The target is an ANR family transcriptional regulator from Moraxella: MNNITTLLELEQARQELLHAELPADIKASQAEKLGDYRTAKRLWETVAKSAEKDSLTQKYAQIRHNFCQSAVMHNYKRPELKNLEANHVKA

The starting antibody Fv, numbered sequentially along each chain: VH: EVQLVQSGAEVKKPGESLNISCKASGYSFTDDFIAWVRQLPGKGLEWMGIIYPDTSDTRYSPSFQGQVTISADKSISTAYLQWRSLKASDSAVYYCARRGIELPRYDLWGRGTLVTVSS VL: QSVLTQPPSVSGAPGQRVTISCAGSSSNIGGGTYVYWYQQLPGTAPKLLIYGNNKRPSGVPDRFSGSKSGTSASLAITGLQAEDEADYYCQSRDRSGGAYTVFGTGTKVTVL

Here is the predicted structure of the unmutated complex.
Amino acid sequence: MNNITTLLELEQARQELLHAELPADIKASQAEKLGDYRTAKRLWETVAKSAEKDSLTQKYAQIRHNFCQSAVMHNYKRPELKNLEANHVKA
Amino acid sequence: EVQLVQSGAEVKKPGESLNISCKASGYSFTDDFIAWVRQLPGKGLEWMGIIYPDTSDTRYSPSFQGQVTISADKSISTAYLQWRSLKASDSAVYYCARRGIELPRYDLWGRGTLVTVSS
Amino acid sequence: QSVLTQPPSVSGAPGQRVTISCAGSSSNIGGGTYVYWYQQLPGTAPKLLIYGNNKRPSGVPDRFSGSKSGTSASLAITGLQAEDEADYYCQSRDRSGGAYTVFGTGTKVTVL
Repeated sequence: MNNITTLLELEQARQELLHAELPADIKASQAEKLGDYRTAKRLWETVAKSAEKDSLTQKYAQIRHNFCQSAVMHNYKRPELKNLEANHVKA
Repeated sequence: EVQLVQSGAEVKKPGESLNISCKASGYSFTDDFIAWVRQLPGKGLEWMGIIYPDTSDTRYSPSFQGQVTISADKSISTAYLQWRSLKASDSAVYYCARRGIELPRYDLWGRGTLVTVSS
Repeated sequence: QSVLTQPPSVSGAPGQRVTISCAGSSSNIGGGTYVYWYQQLPGTAPKLLIYGNNKRPSGVPDRFSGSKSGTSASLAITGLQAEDEADYYCQSRDRSGGAYTVFGTGTKVTVL
């Protein structure tokens, strides 16, 4: 089963991604898909810093960084993950 | 200055416990991983395990699982390597090293902590 | 193979070129992971020498170069100098253990 069905599975997937050896842009994109916007924000920052100034890569990374920063700031939850996050309302 | 400062050399007896430390300075401790690496006398580098201080997620080499405990205290930017019961075969130099979040490169190393376990 | 195999030693005269092999397997170098190299001068901690197969950090002389092919990697030192006398380790991720790191067995470089 490729679907994540519990908060525990979601957290495990986030941790496995964190340890994976992937280029920063791919890892950042995958972190966004798991709703791990703090990790994604830091990785997009890495992509933007290493990209050629004013390149399309740098511009894209800056846009994704800004989205992730906003997502962290506003506690945004992806619709497909929202029920898992809601089931863990109080830790 | 960006550095990892390790606690000083230790002389212990078999069966004693030990906790050695690795204090980070000059960078944000929670941004990257801290790994521990053993070097037995005259031998190569052995990866022991790693911790991500932000979440305390900890992973061990199979050879060291159950033999040591890796932990971190992010309020003082310090990682730890702990033994419950030392063996003579634990005599070695122990390094801490910073591993990048993206790729497993170790770009910052402590000077090492010499541990001598003798009966 | 959960270890990266290196020759125990290599030697060369000043000015010569030496190479250090690093033989891995499909679970590490052969699985598309990057290779990293470390220099350990006598009595000191390791220092990152090469990252991402062939890139040098700031401050590492261009006489050090790395390459990767198949399940193996190589470090070359050209214009060998006395200060290059050290132990050299390759490193990669081992996919059999997820996030695990594997170091090579180490190579002592002796300058004649």

All structures and binding outcomes here are computed predictions, not experimental measurements.

## Heavy-chain T55G

The T55G mutant is a poorer predicted binder than the starting design. In CDR-H2, T55 only grazes target Q15, yet with glycine the model cannot place the antibody confidently. So faint a contact hardly explains this; glycine may instead make the loop too flexible.

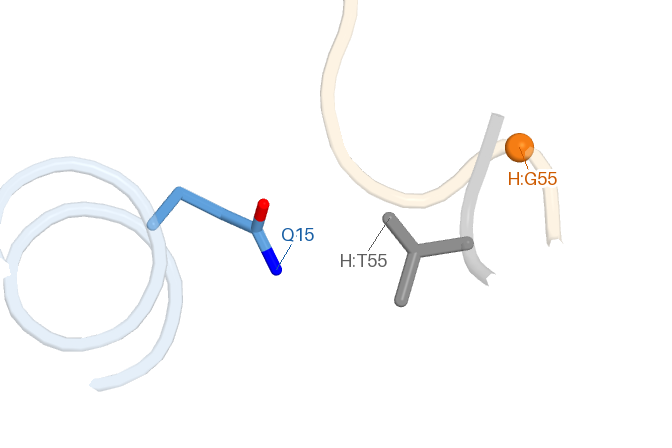
Heavy-chain T55G near target Q15, overlaid on the earlier design's pose, with the old side chain in gray, the new one in orange and target residues in blue. Throughout, dashed lines are the polar contacts of just the one model drawn; the discussion ignores those that don't recur across predictions.

## Heavy-chain D57M

Predicted affinity decreases with D57M. The CDR-H2 aspartate rests against target Q15 and hydrogen-bonds to target H19, while the mutant has no reliable pose. Methionine is longer and a poor hydrogen-bond partner, which probably suits this polar patch of helix badly.

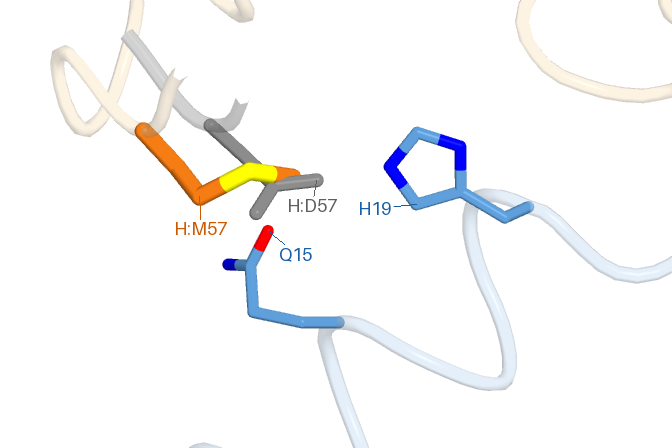
Heavy-chain D57M with target Q15 and H19.

## Light-chain R93M

R93M, in CDR-L3, outperforms the starting design in silico and becomes the current lead. Arginine only brushes target E21, and methionine brushes both E21 and H19, so the swap removes a charge without giving up a salt bridge.

Elsewhere, heavy-chain D57 gains contact with target L18 as heavy-chain I101 loses it, and heavy-chain E102 loses its hydrogen bond to the target's A24 backbone. These mixed changes offer no clear explanation for the gain.

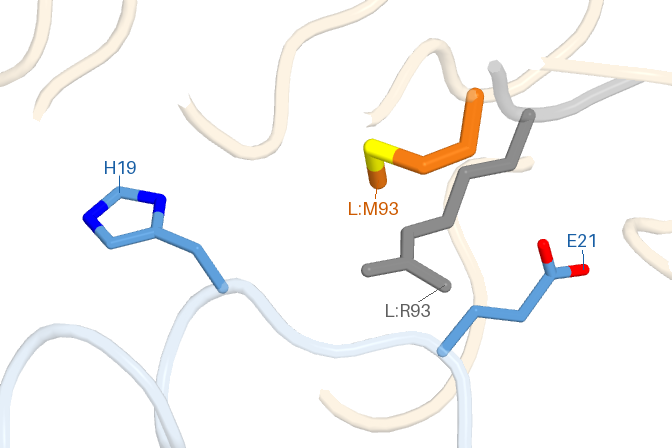
Light-chain R93M with target H19 and E21.

## Heavy-chain R59S

The predicted effect of R59S is strongly negative. In the current lead, this CDR-H2 arginine forms a salt bridge with target E16 and lies against target H19. Serine has neither the charge nor the reach to do the same, a likely reason the mutant finds no convincing binding position.

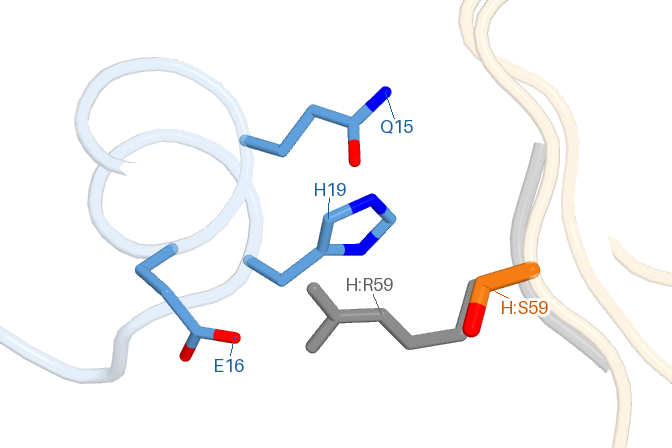
Heavy-chain R59S overlaid on the earlier design's pose, with target Q15, E16 and H19.

## Heavy-chain R99K

R99K underperforms the current lead in silico. R99, in CDR-H3, sits close to the like charge of target K27, and the mutant's pose is uncertain. Lysine keeps that potential repulsion while giving up arginine's broad, hydrogen-bonding guanidinium group, which may be a poor trade.

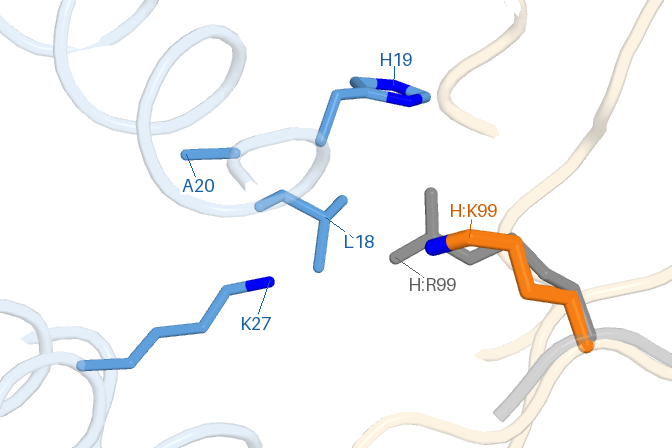
Heavy-chain R99K overlaid on the earlier design's pose, with target L18, H19, A20 and K27.

## Light-chain G97Q

With G97Q the antibody is predicted to bind more tightly, and the swap is carried forward. Neither residue at this CDR-L3 position touches the target consistently. However, heavy-chain D57 gains a hydrogen bond to target Q15, and heavy-chain R99 gains one to the target's H19 backbone. The benefit looks indirect, perhaps from a less flexible CDR-L3 helping the neighboring loops settle.

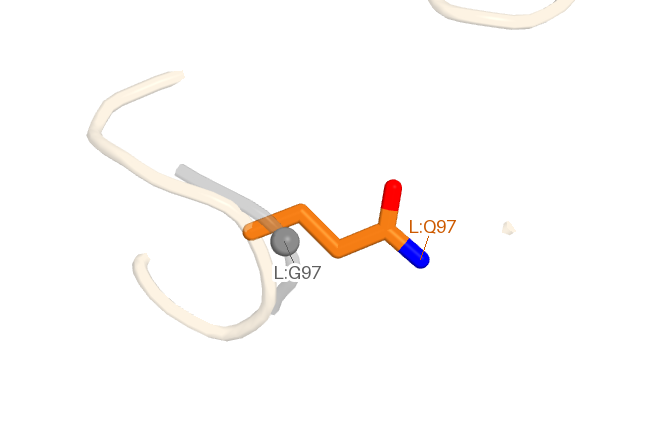
Light-chain G97Q, with no target residue close enough to be drawn.

## Heavy-chain F33Y / light-chain A99K

F33Y/A99K is a much poorer predicted binder than the current lead. Heavy-chain F33, in CDR-H1, sits against target L18 and H19, and light-chain A99, in CDR-L3, also meets H19. The double mutant cannot be placed reliably. Either the added hydroxyl or the long, charged lysine could disturb this patch, but their effects cannot be separated.

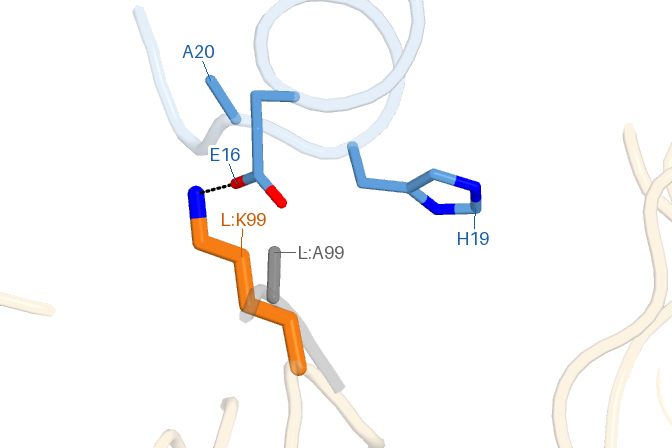
Light-chain A99K with target E16, H19 and A20.

## Heavy-chain L103V

Predicted affinity decreases with L103V. The CDR-H3 leucine leans on E21 in the target's loop, whereas the shorter valine makes no lasting contact. The salt bridge between heavy-chain R59 and target E16 also disappears. Leucine's reach may help seat the wider interface.

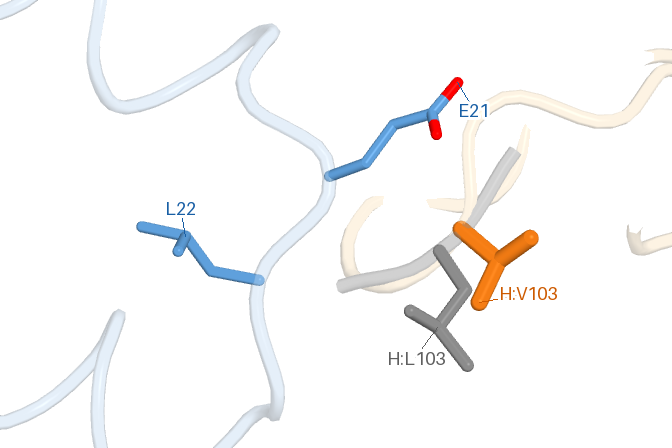
Heavy-chain L103V with target E21 and L22.

## Heavy-chain F33H

F33H is predicted to bind far more weakly than the current lead. Phenylalanine covers target L18 and H19, but histidine leaves the model without a dependable pose. A ring alone is evidently not enough, and the polar imidazole is probably a poor partner for the hydrophobic L18.

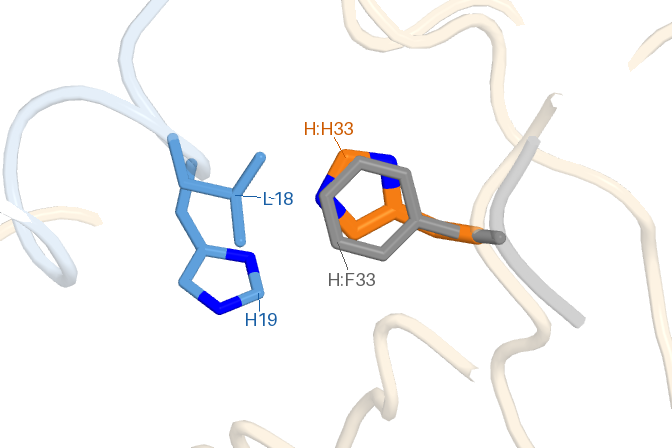
Heavy-chain F33H with target L18 and H19.

## Heavy-chain L103I

L103I underperforms by a wide margin in silico. Leucine's packing against target E21 shrinks to a glancing touch, and heavy-chain I101 regaining target L18 does not compensate. Isoleucine matches leucine in size but, like valine, branches next to the backbone. Shape therefore seems to matter here, although the contacts do not explain why the penalty is so large.

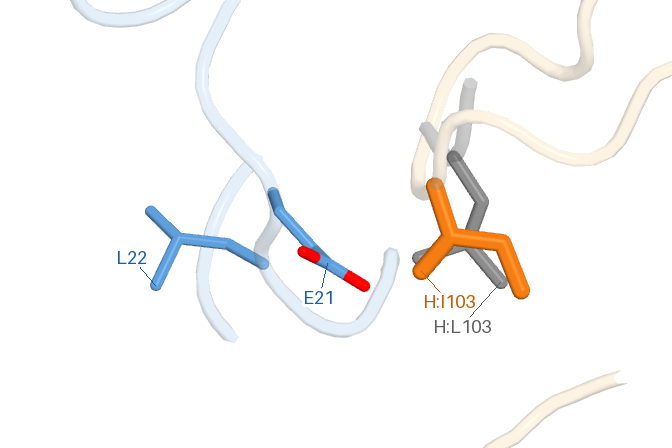
Heavy-chain L103I with target E21 and L22.

## Heavy-chain E102L

For E102L, the predicted effect is strongly negative. In the current lead, this CDR-H3 glutamate touches target A24 and hydrogen-bonds to its backbone; with leucine, no trustworthy pose emerges. A24 lies at the start of a helix, where exposed backbone NH groups generally welcome an acidic side chain, so losing the carboxylate is a plausible cause.

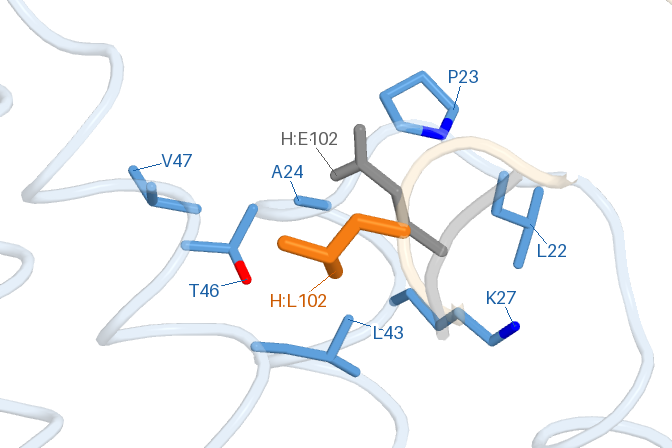
Heavy-chain E102L overlaid on the earlier design's pose, with target L22, P23, A24, K27, L43, T46 and V47.

## Heavy-chain D57N / light-chain Y100R

D57N/Y100R is a better predicted binder, and both swaps join the current lead. Heavy-chain N57 keeps aspartate's packing against target Q15 and L18 and its hydrogen bond to H19, but drops the one to Q15. Light-chain position 100, in CDR-L3, has no persistent target contact before or after. Heavy-chain R99 adds a hydrogen bond to the target's A20 backbone.

Neither swap can be credited alone. Still, set beside D57M, the result suggests that heavy-chain position 57 wants a short polar group that need not be charged.

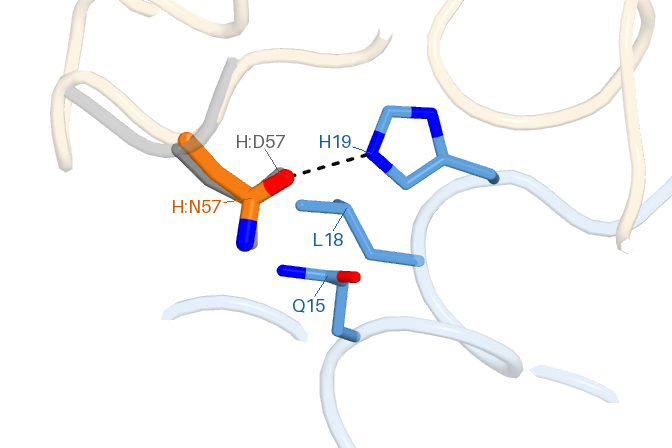
Heavy-chain D57N with target Q15, L18 and H19.

## Heavy-chain R99K in the new background

On the updated lead, R99K is again predicted to bind more weakly. Arginine now hydrogen-bonds to the target backbone at both H19 and A20, while lysine only skims target H19 and E21, probably because one amine cannot replace the guanidinium's spread of donors.

The rest of the interface shifts too. Heavy-chain E102 gains a salt bridge with target R42 and contact with T46. Heavy-chain D31 loses its own bridge to R42, along with its unfavorable proximity to target E45, and heavy-chain N57 leaves target L18.

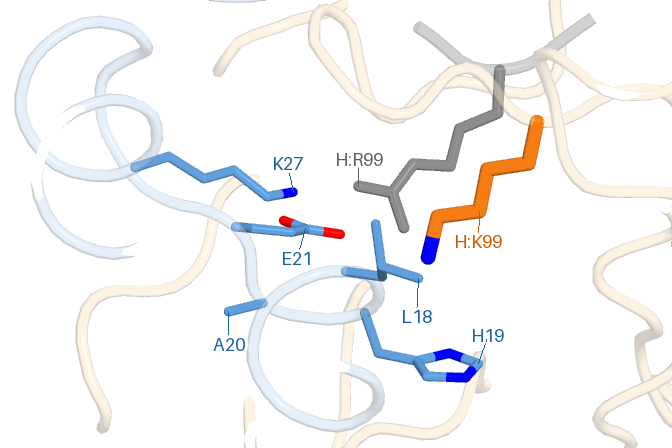
Heavy-chain R99K with target L18, H19, A20, E21 and K27.

## Heavy-chain F33M

Predicted affinity is essentially unchanged with F33M, so the current lead keeps phenylalanine. Methionine holds on to target L18 but loses H19, while heavy-chain E102 picks up a backbone hydrogen bond with target K27. Given the histidine result, nonpolar packing against L18 appears more important than aromaticity.

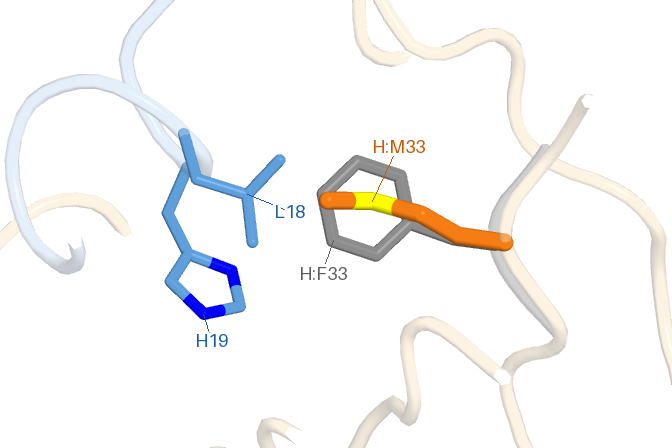
Heavy-chain F33M with target L18 and H19.

## Heavy-chain R99N

Predicted affinity decreases sharply with R99N. Asparagine removes the like charge near target K27, but it also loses the hydrogen bonds to the target's H19 and A20 backbone and makes no stable contact of its own. Heavy-chain E102 and L103 come away from target P23 and E21, respectively. Arginine's long reach seems to anchor CDR-H3, and to be worth any repulsion from K27.

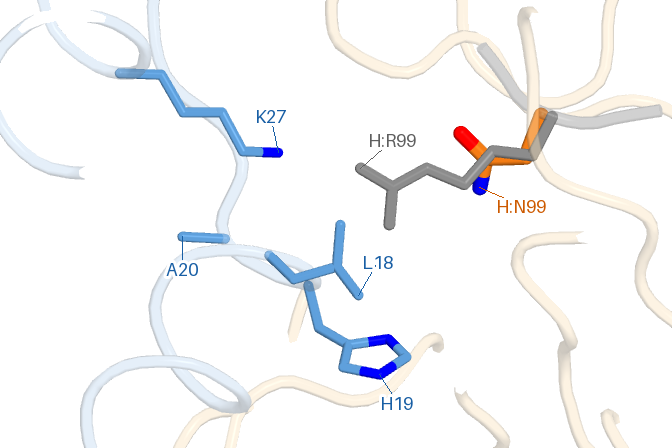
Heavy-chain R99N with target L18, H19, A20 and K27.

## Light-chain Y34Q

Y34Q performs about as well as the current lead in silico and is not kept. Both residues at this CDR-L1 position lie against target E21 and make a backbone hydrogen bond with it. That bond does not call for a ring, which may explain the tolerance.

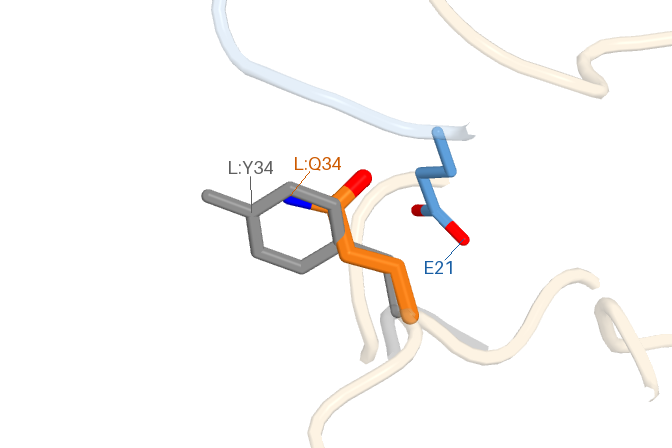
Light-chain Y34Q with target E21.

## Heavy-chain E102D

E102D outperforms the current lead in silico and replaces it. Glutamate touches target P23 and A24 and hydrogen-bonds to the A24 backbone. Aspartate keeps only the A24 packing, but gains a backbone-to-backbone hydrogen bond with target L22, and heavy-chain L103 now packs against L22 as well. The shorter side chain may let CDR-H3 nestle closer to the target's loop while retaining the charge that E102L removes.

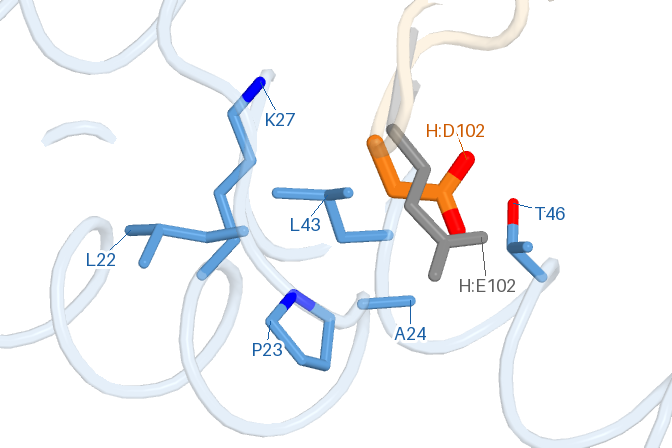
Heavy-chain E102D with target L22, P23, A24, K27, L43 and T46.

## Heavy-chain F33R/Y52W

F33R/Y52W is a far poorer predicted binder than the current lead. F33 and the CDR-H2 residue Y52 both rest on target L18, with F33 also meeting H19, and the mutant has no well-defined pose. A charge beside L18 could be costly, as could tryptophan's bulk, but the pair does not reveal which is responsible.

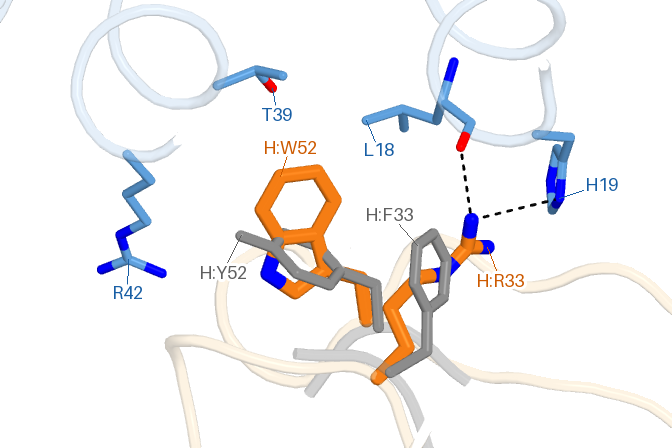
Heavy-chain F33R/Y52W with target L18, H19, T39 and R42.

## The resulting design

The best design carries heavy-chain D57N/E102D and light-chain R93M/G97Q/Y100R. It is predicted to bind far more tightly than the starting Fv, with a confidently modelled interface.

Its sequence is: VH: EVQLVQSGAEVKKPGESLNISCKASGYSFTDDFIAWVRQLPGKGLEWMGIIYPDTSNTRYSPSFQGQVTISADKSISTAYLQWRSLKASDSAVYYCARRGIDLPRYDLWGRGTLVTVSS VL: QSVLTQPPSVSGAPGQRVTISCAGSSSNIGGGTYVYWYQQLPGTAPKLLIYGNNKRPSGVPDRFSGSKSGTSASLAITGLQAEDEADYYCQSMDRSQGARTVFGTGTKVTVL

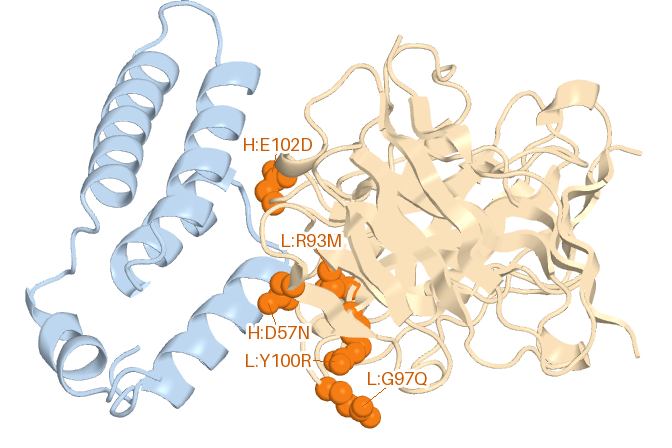
The whole final complex, with the target in pale blue, the antibody in pale orange and side chains that differ from the start as orange spheres.

## What this target wants

On the helix bearing target L18 and H19, the predictions favor a nonpolar residue at heavy-chain 33, either phenylalanine or methionine, alongside heavy-chain Y52. They also favor a short hydrogen-bonding residue at heavy-chain 57 and an arginine at heavy-chain 59 to pair with target E16.

Along the target's H19 to A24 stretch, they favor heavy-chain R99 for backbone hydrogen bonds, a short acid at heavy-chain 102 and leucine at heavy-chain 103. Target E21 is also held by heavy-chain P104 and light-chain Y34, Y36 and M93, with glutamine tolerated at light-chain 34. Heavy-chain D31 and D32 form salt bridges with target R42, and D54 with R38, though these acids are never swapped.

In the heavy chain, the predictions argue against polar residues at 33, glycine at 55, methionine at 57, shortening either key arginine, leucine at 102 and beta-branching at 103. Light-chain CDR-L3 is worth exploring, since swaps there can improve predicted binding with little or no direct contact.